# Designing a minibinder for smoothelin-like protein 1

Target, smoothelin-like protein 1 from Neognathae, possibly a single domain: MSPCVCVPHGRSAILEKFGGAATGPAPHLKRAGGTATVKAMLLEWCRARTRGYQHVDVQNFSGSWGSGLAFCALLHSFFPDAFEYGSLEPGARRHNFALAFATAEERVGCAPLLEVEDMVRLPVPDAKCVYTYLQELYRCLVAKGLVKTKKR

Starting binder, 66 residues: MSDAEFARAVRADHFGNSLDLAEENYRRFVAAYRAGDPEWRRYRRKMLNYPDVIGTLIEIAKRDAQ

The two are predicted to dock like this:
Amino acid sequence: MSPCVCVPHGRSAILEKFGGAATGPAPHLKRAGGTATVKAMLLEWCRARTRGYQHVDVQNFSGSWGSGLAFCALLHSFFPDAFEYGSLEPGARRHNFALAFATAEERVGCAPLLEVEDMVRLPVPDAKCVYTYLQELYRCLVAKGLVKTKKR
Amino acid sequence: MSDAEFARAVRADHFGNSLDLAEENYRRFVAAYRAGDPEWRRYRRKMLNYPDVIGTLIEIAKRDAQ
Repeated sequence: MSPCVCVPHGRSAILEKFGGAATGPAPHLKRAGGTATVKAMLLEWCRARTRGYQHVDVQNFSGSWGSGLAFCALLHSFFPDAFEYGSLEPGARRHNFALAFATAEERVGCAPLLEVEDMVRLPVPDAKCVYTYLQELYRCLVAKGLVKTKKR
Repeated sequence: MSDAEFARAVRADHFGNSLDLAEENYRRFVAAYRAGDPEWRRYRRKMLNYPDVIGTLIEIAKRDAQ
């Protein structure tokens, strides 16, 4: 794609016109606890799905994901036949990231938004990047019917 | 919040975050491309990892160029 096309600098204007909270009374009314509440709820969802997995204690969207095992545990909780969790080592970060991201893409079509080399290079993952990836994974799991979305 | 409301809220928040990250990589792509820095290929790839928002970015760019 040619870089000569001007991309707008006003992200808020883009979202207002075409994205989630842009127009209508519902987006404005939901702002009073929406995004921060959703982020906290997704974190708790990750924590619940990975409860009991060795070496995993999800507390944030940054350092808790640094070994790659939290991603592996989350994927293994949905696909226990995809790989053997008990043989994974916290220090094998490159292997753990690669395994988890490949499993997510193969099993539910989750776009590989996080690159293994970026994750390995940084001792502490970027929270916005991790959060956005987990939102994508969650979306893919919902689309495959693997996450309950009925009321209650 | 019901499970259905949560799934819908996650999708809406995901769109905004994806747009932020895609736009950041677009800016880096343009800067690197202009400088002759081969890293522009990596930034372009990272921007394209967000296919749900690429159409929105292009559409707004076309309109804002008028």

The binder has two helices. Helix 1 lies against a hydrophobic target patch (V38, M41, L42, Y138) and a more polar stretch (K128, Y131, T132, Q135). Helix 2 faces the target's acidic E115 and D118.

All structures here are computed, and each outcome reflects a prediction about the interface, not a measured affinity. Every candidate is made from the running best and compared with it.

## Candidate 1

Binder N17 hydrogen-bonds to target Q135 and touches K128 and T132, while binder D52 sits near the similarly charged target E136. What do N17F and D52T do?

Result: Predicted binding is much weaker, with no reliable pose. Phenylalanine cannot make the side-chain hydrogen bond, but either mutation could be responsible.

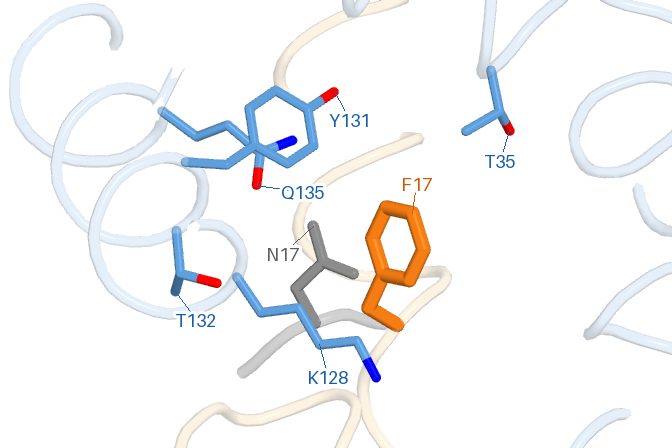
N17F near target K128, T132 and Q135, with the old side chain gray, the new one orange and target residues blue. Only one of the repeated predictions is pictured each time, with dashes for its possible hydrogen bonds; the description keeps to bonds found in a majority of the models.

## Candidate 2

Binder D20, a turn beyond N17, forms salt bridges with target R11 and K128. How does N17R with D20L fare?

Result: The modelled interface deteriorates sharply, leaving the binder's placement uncertain. Removing an acid and adding a positive charge probably suits this basic neighbourhood poorly.

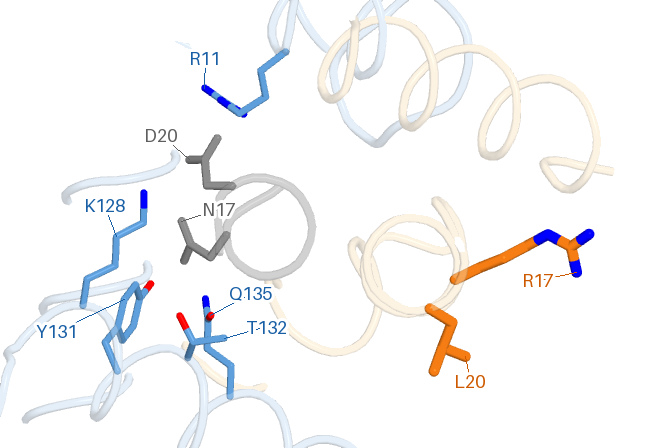
N17R and D20L with target R11, K128 and Q135.

## Candidate 3

In helix 1, F15 grazes target F18, E23 brushes target P8 and R11, and R27 has no lasting partner. What follows from F15Y, E23L and R27E?

Result: The modelled interaction gets stronger, and all three mutations carry forward. In a shifted pose, Y15 meets target A22, L23 rests against target I14 and L15, and E27 hydrogen-bonds to the backbone of target R11. Added hydrophobic contact and a better charge match may both contribute.

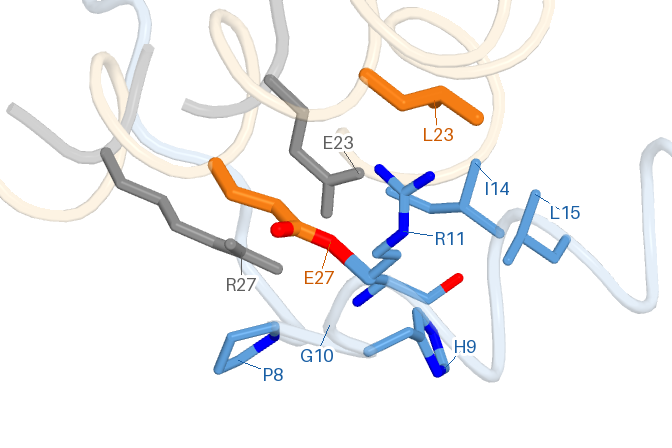
E23L and R27E with target R11, I14 and L15.

## Candidate 4

Binder D3 touches target T149, and E27 reaches the backbone of target R11. What happens with D3K and E27D?

Result: The pair is predicted to be very damaging, and no dependable pose emerges. Aspartate may be too short, or the lysine may be repelled by target K148.

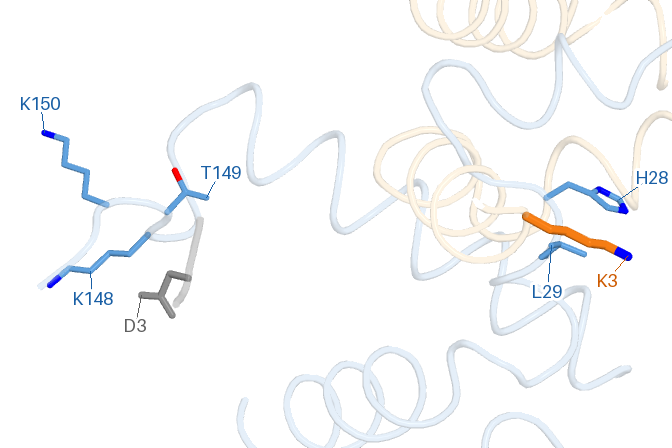
D3K with target K148, T149 and K150.

## Candidate 5

Binder F6 nestles against target V38, M41, L42 and Y138, D3 touches target T149, and L19 lacks a steady contact. How do D3N, F6A and L19Y perform?

Result: Predicted binding is far weaker, without a trustworthy pose. Removing the ring from the hydrophobic patch is a plausible cause, though it is not tested alone.

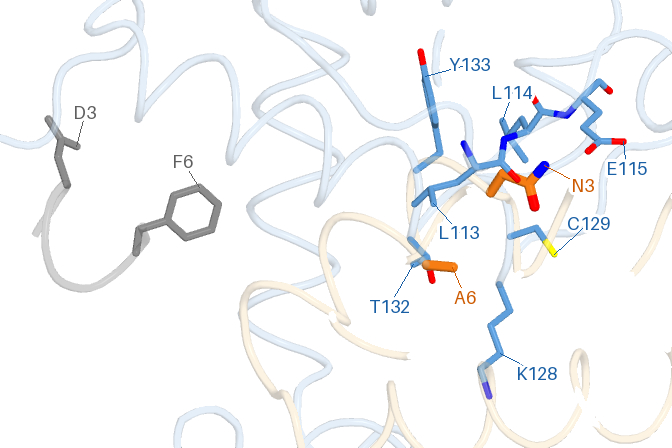
F6A and D3N, drawn with target L113, E115, K128 and T132.

## Candidate 6

M1, in the binder's opening loop, leans on target M41. Does M1L matter?

Result: The mutation is predicted to be tolerated, with about no change, and the running best keeps M1. Leucine also touches target M41, so either hydrophobic side chain seems to serve.

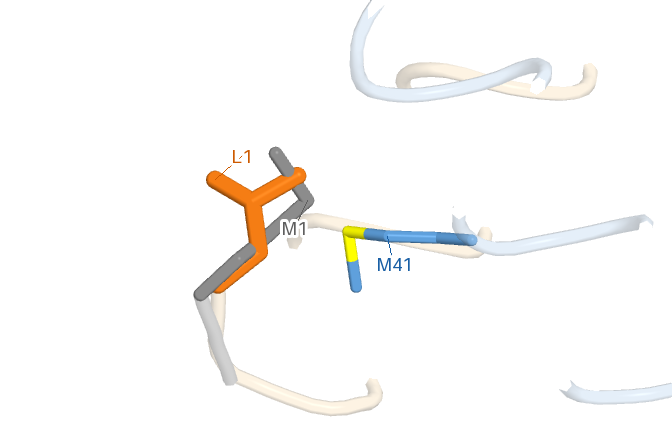
M1L beside target M41.

## Candidate 7

Y33 in helix 1 makes no consistent target contact. What does Y33R do?

Result: It is predicted to weaken binding. R33 finds no partner either, but the pose moves: binder K46 gains contact with target E115, while H14 loses a hydrogen bond to target E136 and D20 its salt bridge to target R11. The effect appears indirect.

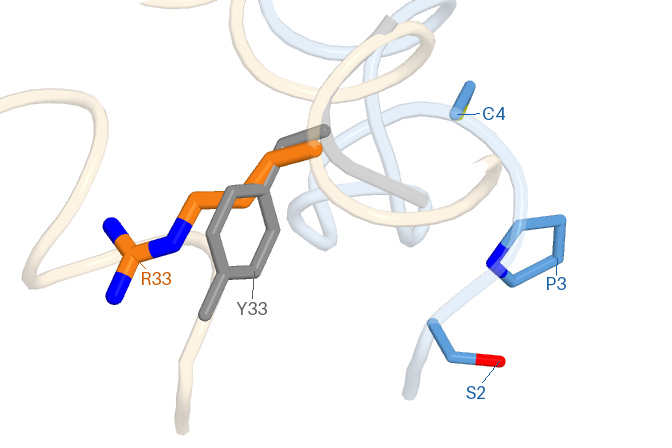
Y33R with target S2, P3 and C4.

## Candidate 8

Along helix 1, D3 touches target T149, V10 target Q135 and Y138, and L23 target I14 and L15. What comes of D3Q, V10I and L23Y?

Result: The modelled interaction gets weaker. As the pose shifts, Q3 keeps its contact and I10 additionally reaches target V38 and L42, but Y23 has no stable partner. Losing leucine's packing may outweigh the gains.

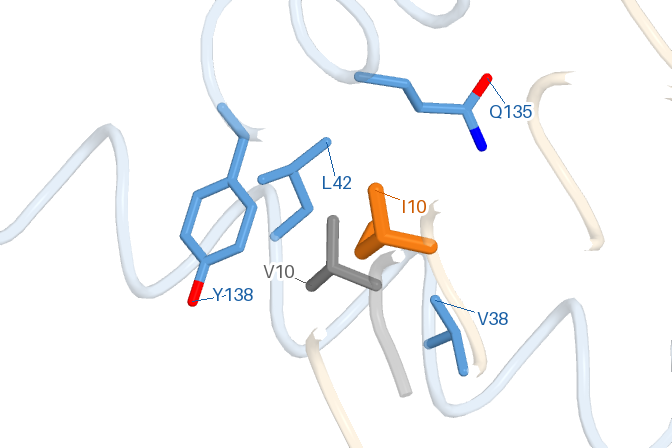
V10I among target V38, L42, Q135 and Y138.

## Candidate 9

Binder Y15 rests on target A22, and L19 has no regular partner. What about Y15K with L19F?

Result: The modelled interface deteriorates greatly, and the pose is unresolved. Lost aromatic packing or extra bulk could be at fault, but there are no contacts to decide between them.

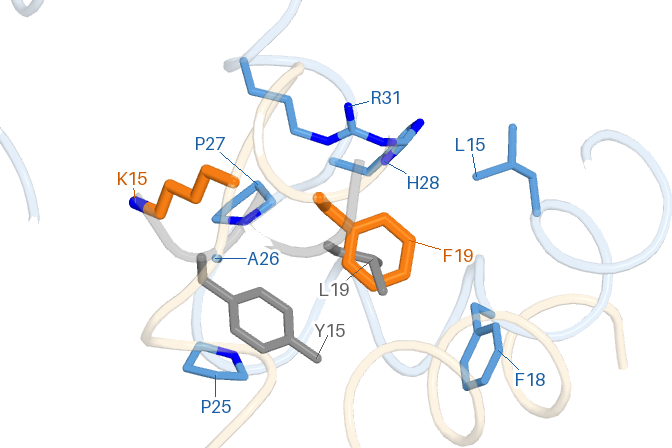
Y15K and L19F with target L15, F18 and H28.

## Candidate 10

Binder F6 occupies the hydrophobic patch, and D13 hydrogen-bonds to target T35, Y131 and Q135. How do F6L and D13N fare?

Result: Predicted binding is much weaker, and the binder cannot be placed reliably. Both mutations look mild, yet leucine fills less space and asparagine loses the charge and turns an acceptor into a donor. Either could matter.

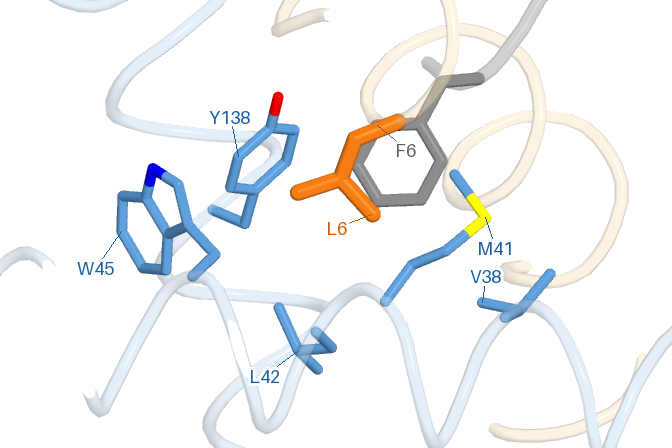
F6L with target V38, M41, L42 and Y138.

## Candidate 11

Binder A4 shares a backbone hydrogen bond with target T149, and A7 only skims target Y138, V142 and T149. What do A4E and A7Y change?

Result: The modelled interface improves, giving a new running best. E4 keeps the backbone bond, Y7 packs against the residues alanine skimmed, and binder K46 gains contact with target E115. The ring probably fills spare room, although its effect is not isolated.

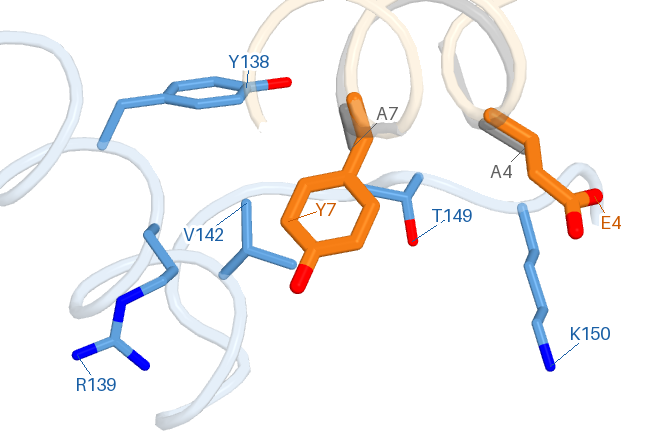
A7Y and A4E with target Y138, V142 and T149.

## Candidate 12

In helix 2, R45 forms a salt bridge with target E115, while D64 and A65 lack lasting contacts. What follows from R45H, D64H and A65R?

Result: Together they are predicted to weaken binding severely, with no credible pose. Histidine, shorter and mostly neutral, probably cannot maintain the bridge, though the other mutations may contribute.

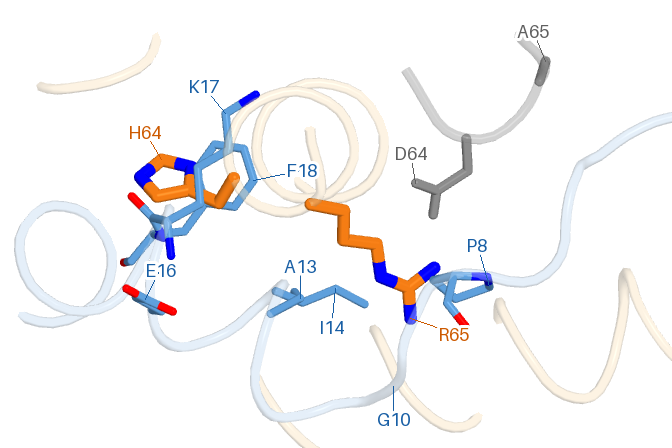
A65R and D64H with target A13, E16 and K17.

## Candidate 13

Binder V10 contacts target Q135 and Y138, E27 lies against target R11, and R63 grazes target K17. How do V10A, E27F and R63F perform?

Result: The modelled interaction gets much weaker. In a shifted pose, F27 touches target R11 and I14, and F63 settles against target H9, A13, I14, K17 and F18. However, A10 hardly reaches the target, and binder A9 loses target V38. New contacts elsewhere apparently cannot offset a looser helix 1.

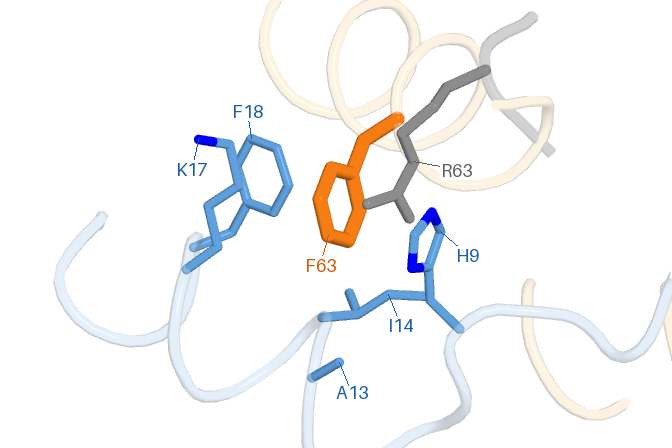
R63F with target H9, I14, K17 and F18.

## Candidate 14

Binder Y7 lies on target Y138, V142 and T149, and E27 on target R11. What happens with Y7A and E27R?

Result: Predicted binding is weaker. The pose moves, A7 retains only target T149, and R27 has no steady partner. Both the missing ring and repulsion from target R11 are plausible causes.

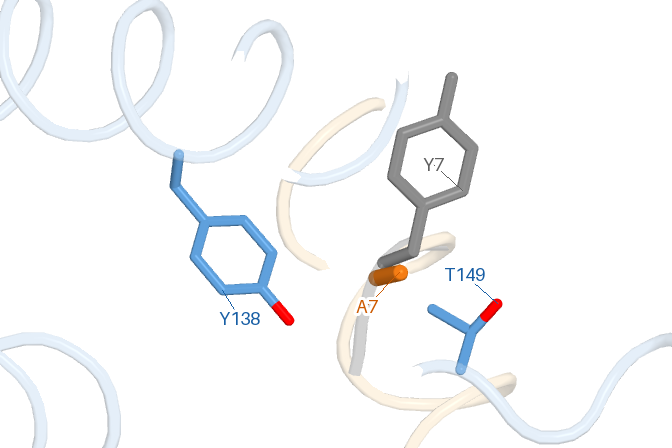
Y7A with target Y138 and T149.

## Candidate 15

Binder E4 bonds through its backbone to target T149, E27 touches target R11, and R34 brushes target V7. What do E4A, E27R and R34K do?

Result: They are predicted to be highly damaging, leaving no clear pose. Alanine made the same backbone bond earlier and R34K preserves charge, so suspicion falls on E27R, without proof.

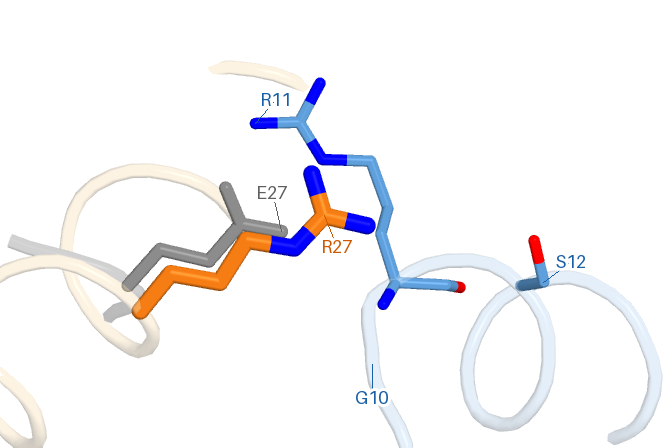
E27R with target G10, R11 and S12.

## Candidate 16

K46 in helix 2 touches target E115 and forms a salt bridge with target D118. What is the effect of K46E?

Result: The modelled interface deteriorates sharply, and no reliable arrangement is found. This single reversal most likely replaces attraction to the acidic patch with repulsion.

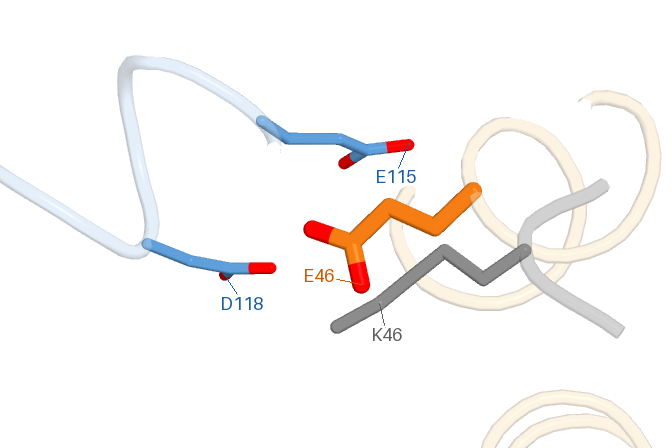
K46E with target E115 and D118.

## Candidate 17

D52 in helix 2 has no steady target contact in the running best. How does D52R fare?

Result: Predicted binding is much stronger, and the mutation is kept. R52 only grazes target A111 and P112, which hardly explains the gain. The pose shifts, however, bringing binder Y7 onto target R139, F29 onto target V7 and V53 onto target L113. Replacing an acid that initially lay near target E136 may allow better seating.

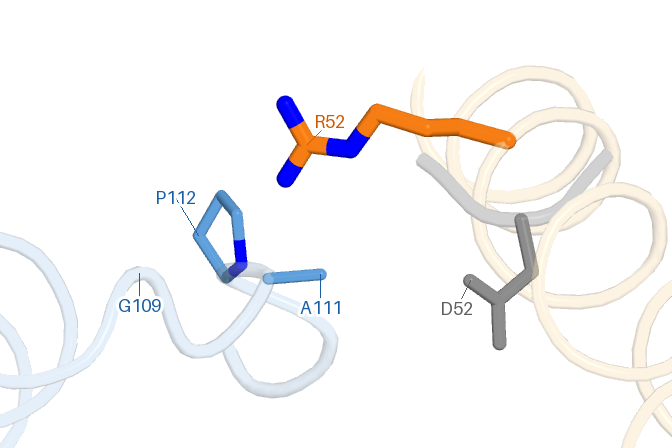
D52R with target G109, A111 and P112.

## What this target wants

Candidate 17 is the overall best, carrying A4E, A7Y, F15Y, E23L, R27E and D52R. Its interface is confidently modelled, and its predicted binding is far stronger than the starting design's.

Final sequence: MSDEEFYRAVRADHYGNSLDLALENYERFVAAYRAGDPEWRRYRRKMLNYPRVIGTLIEIAKRDAQ

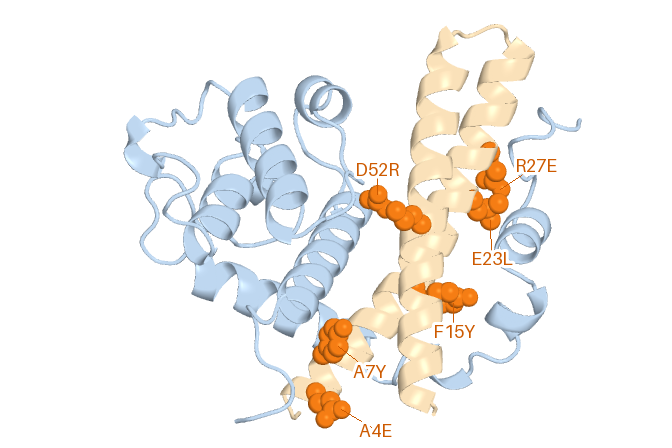
The final complex, with the target pale blue, the binder pale orange and mutated side chains as orange spheres.

On binder helix 1, the predictions favor aromatic F6 and Y7, with V10 alongside, around target Y138 and its hydrophobic neighbours. Further along they favor polar side chains: D13, H14 and N17 for hydrogen bonds to target Y131, Q135 and E136, and D20 for salt bridges to target R11 and K128. Binder Y15, L23 and E27 are favored as a group, although E27 has no steady contact in the final pose.

On helix 2, they favor positive charge: R45 and K46 facing target E115 and D118, and arginine at position 52.

The predictions argue against an acid at binder position 46, arginine at 27 or 33, smaller side chains at 6, 7 or 10, and bulky replacements at 17. The evidence is clearest for positions 33, 46 and 52, which are mutated alone. The other preferences are inferred from combined mutations and modelled contacts.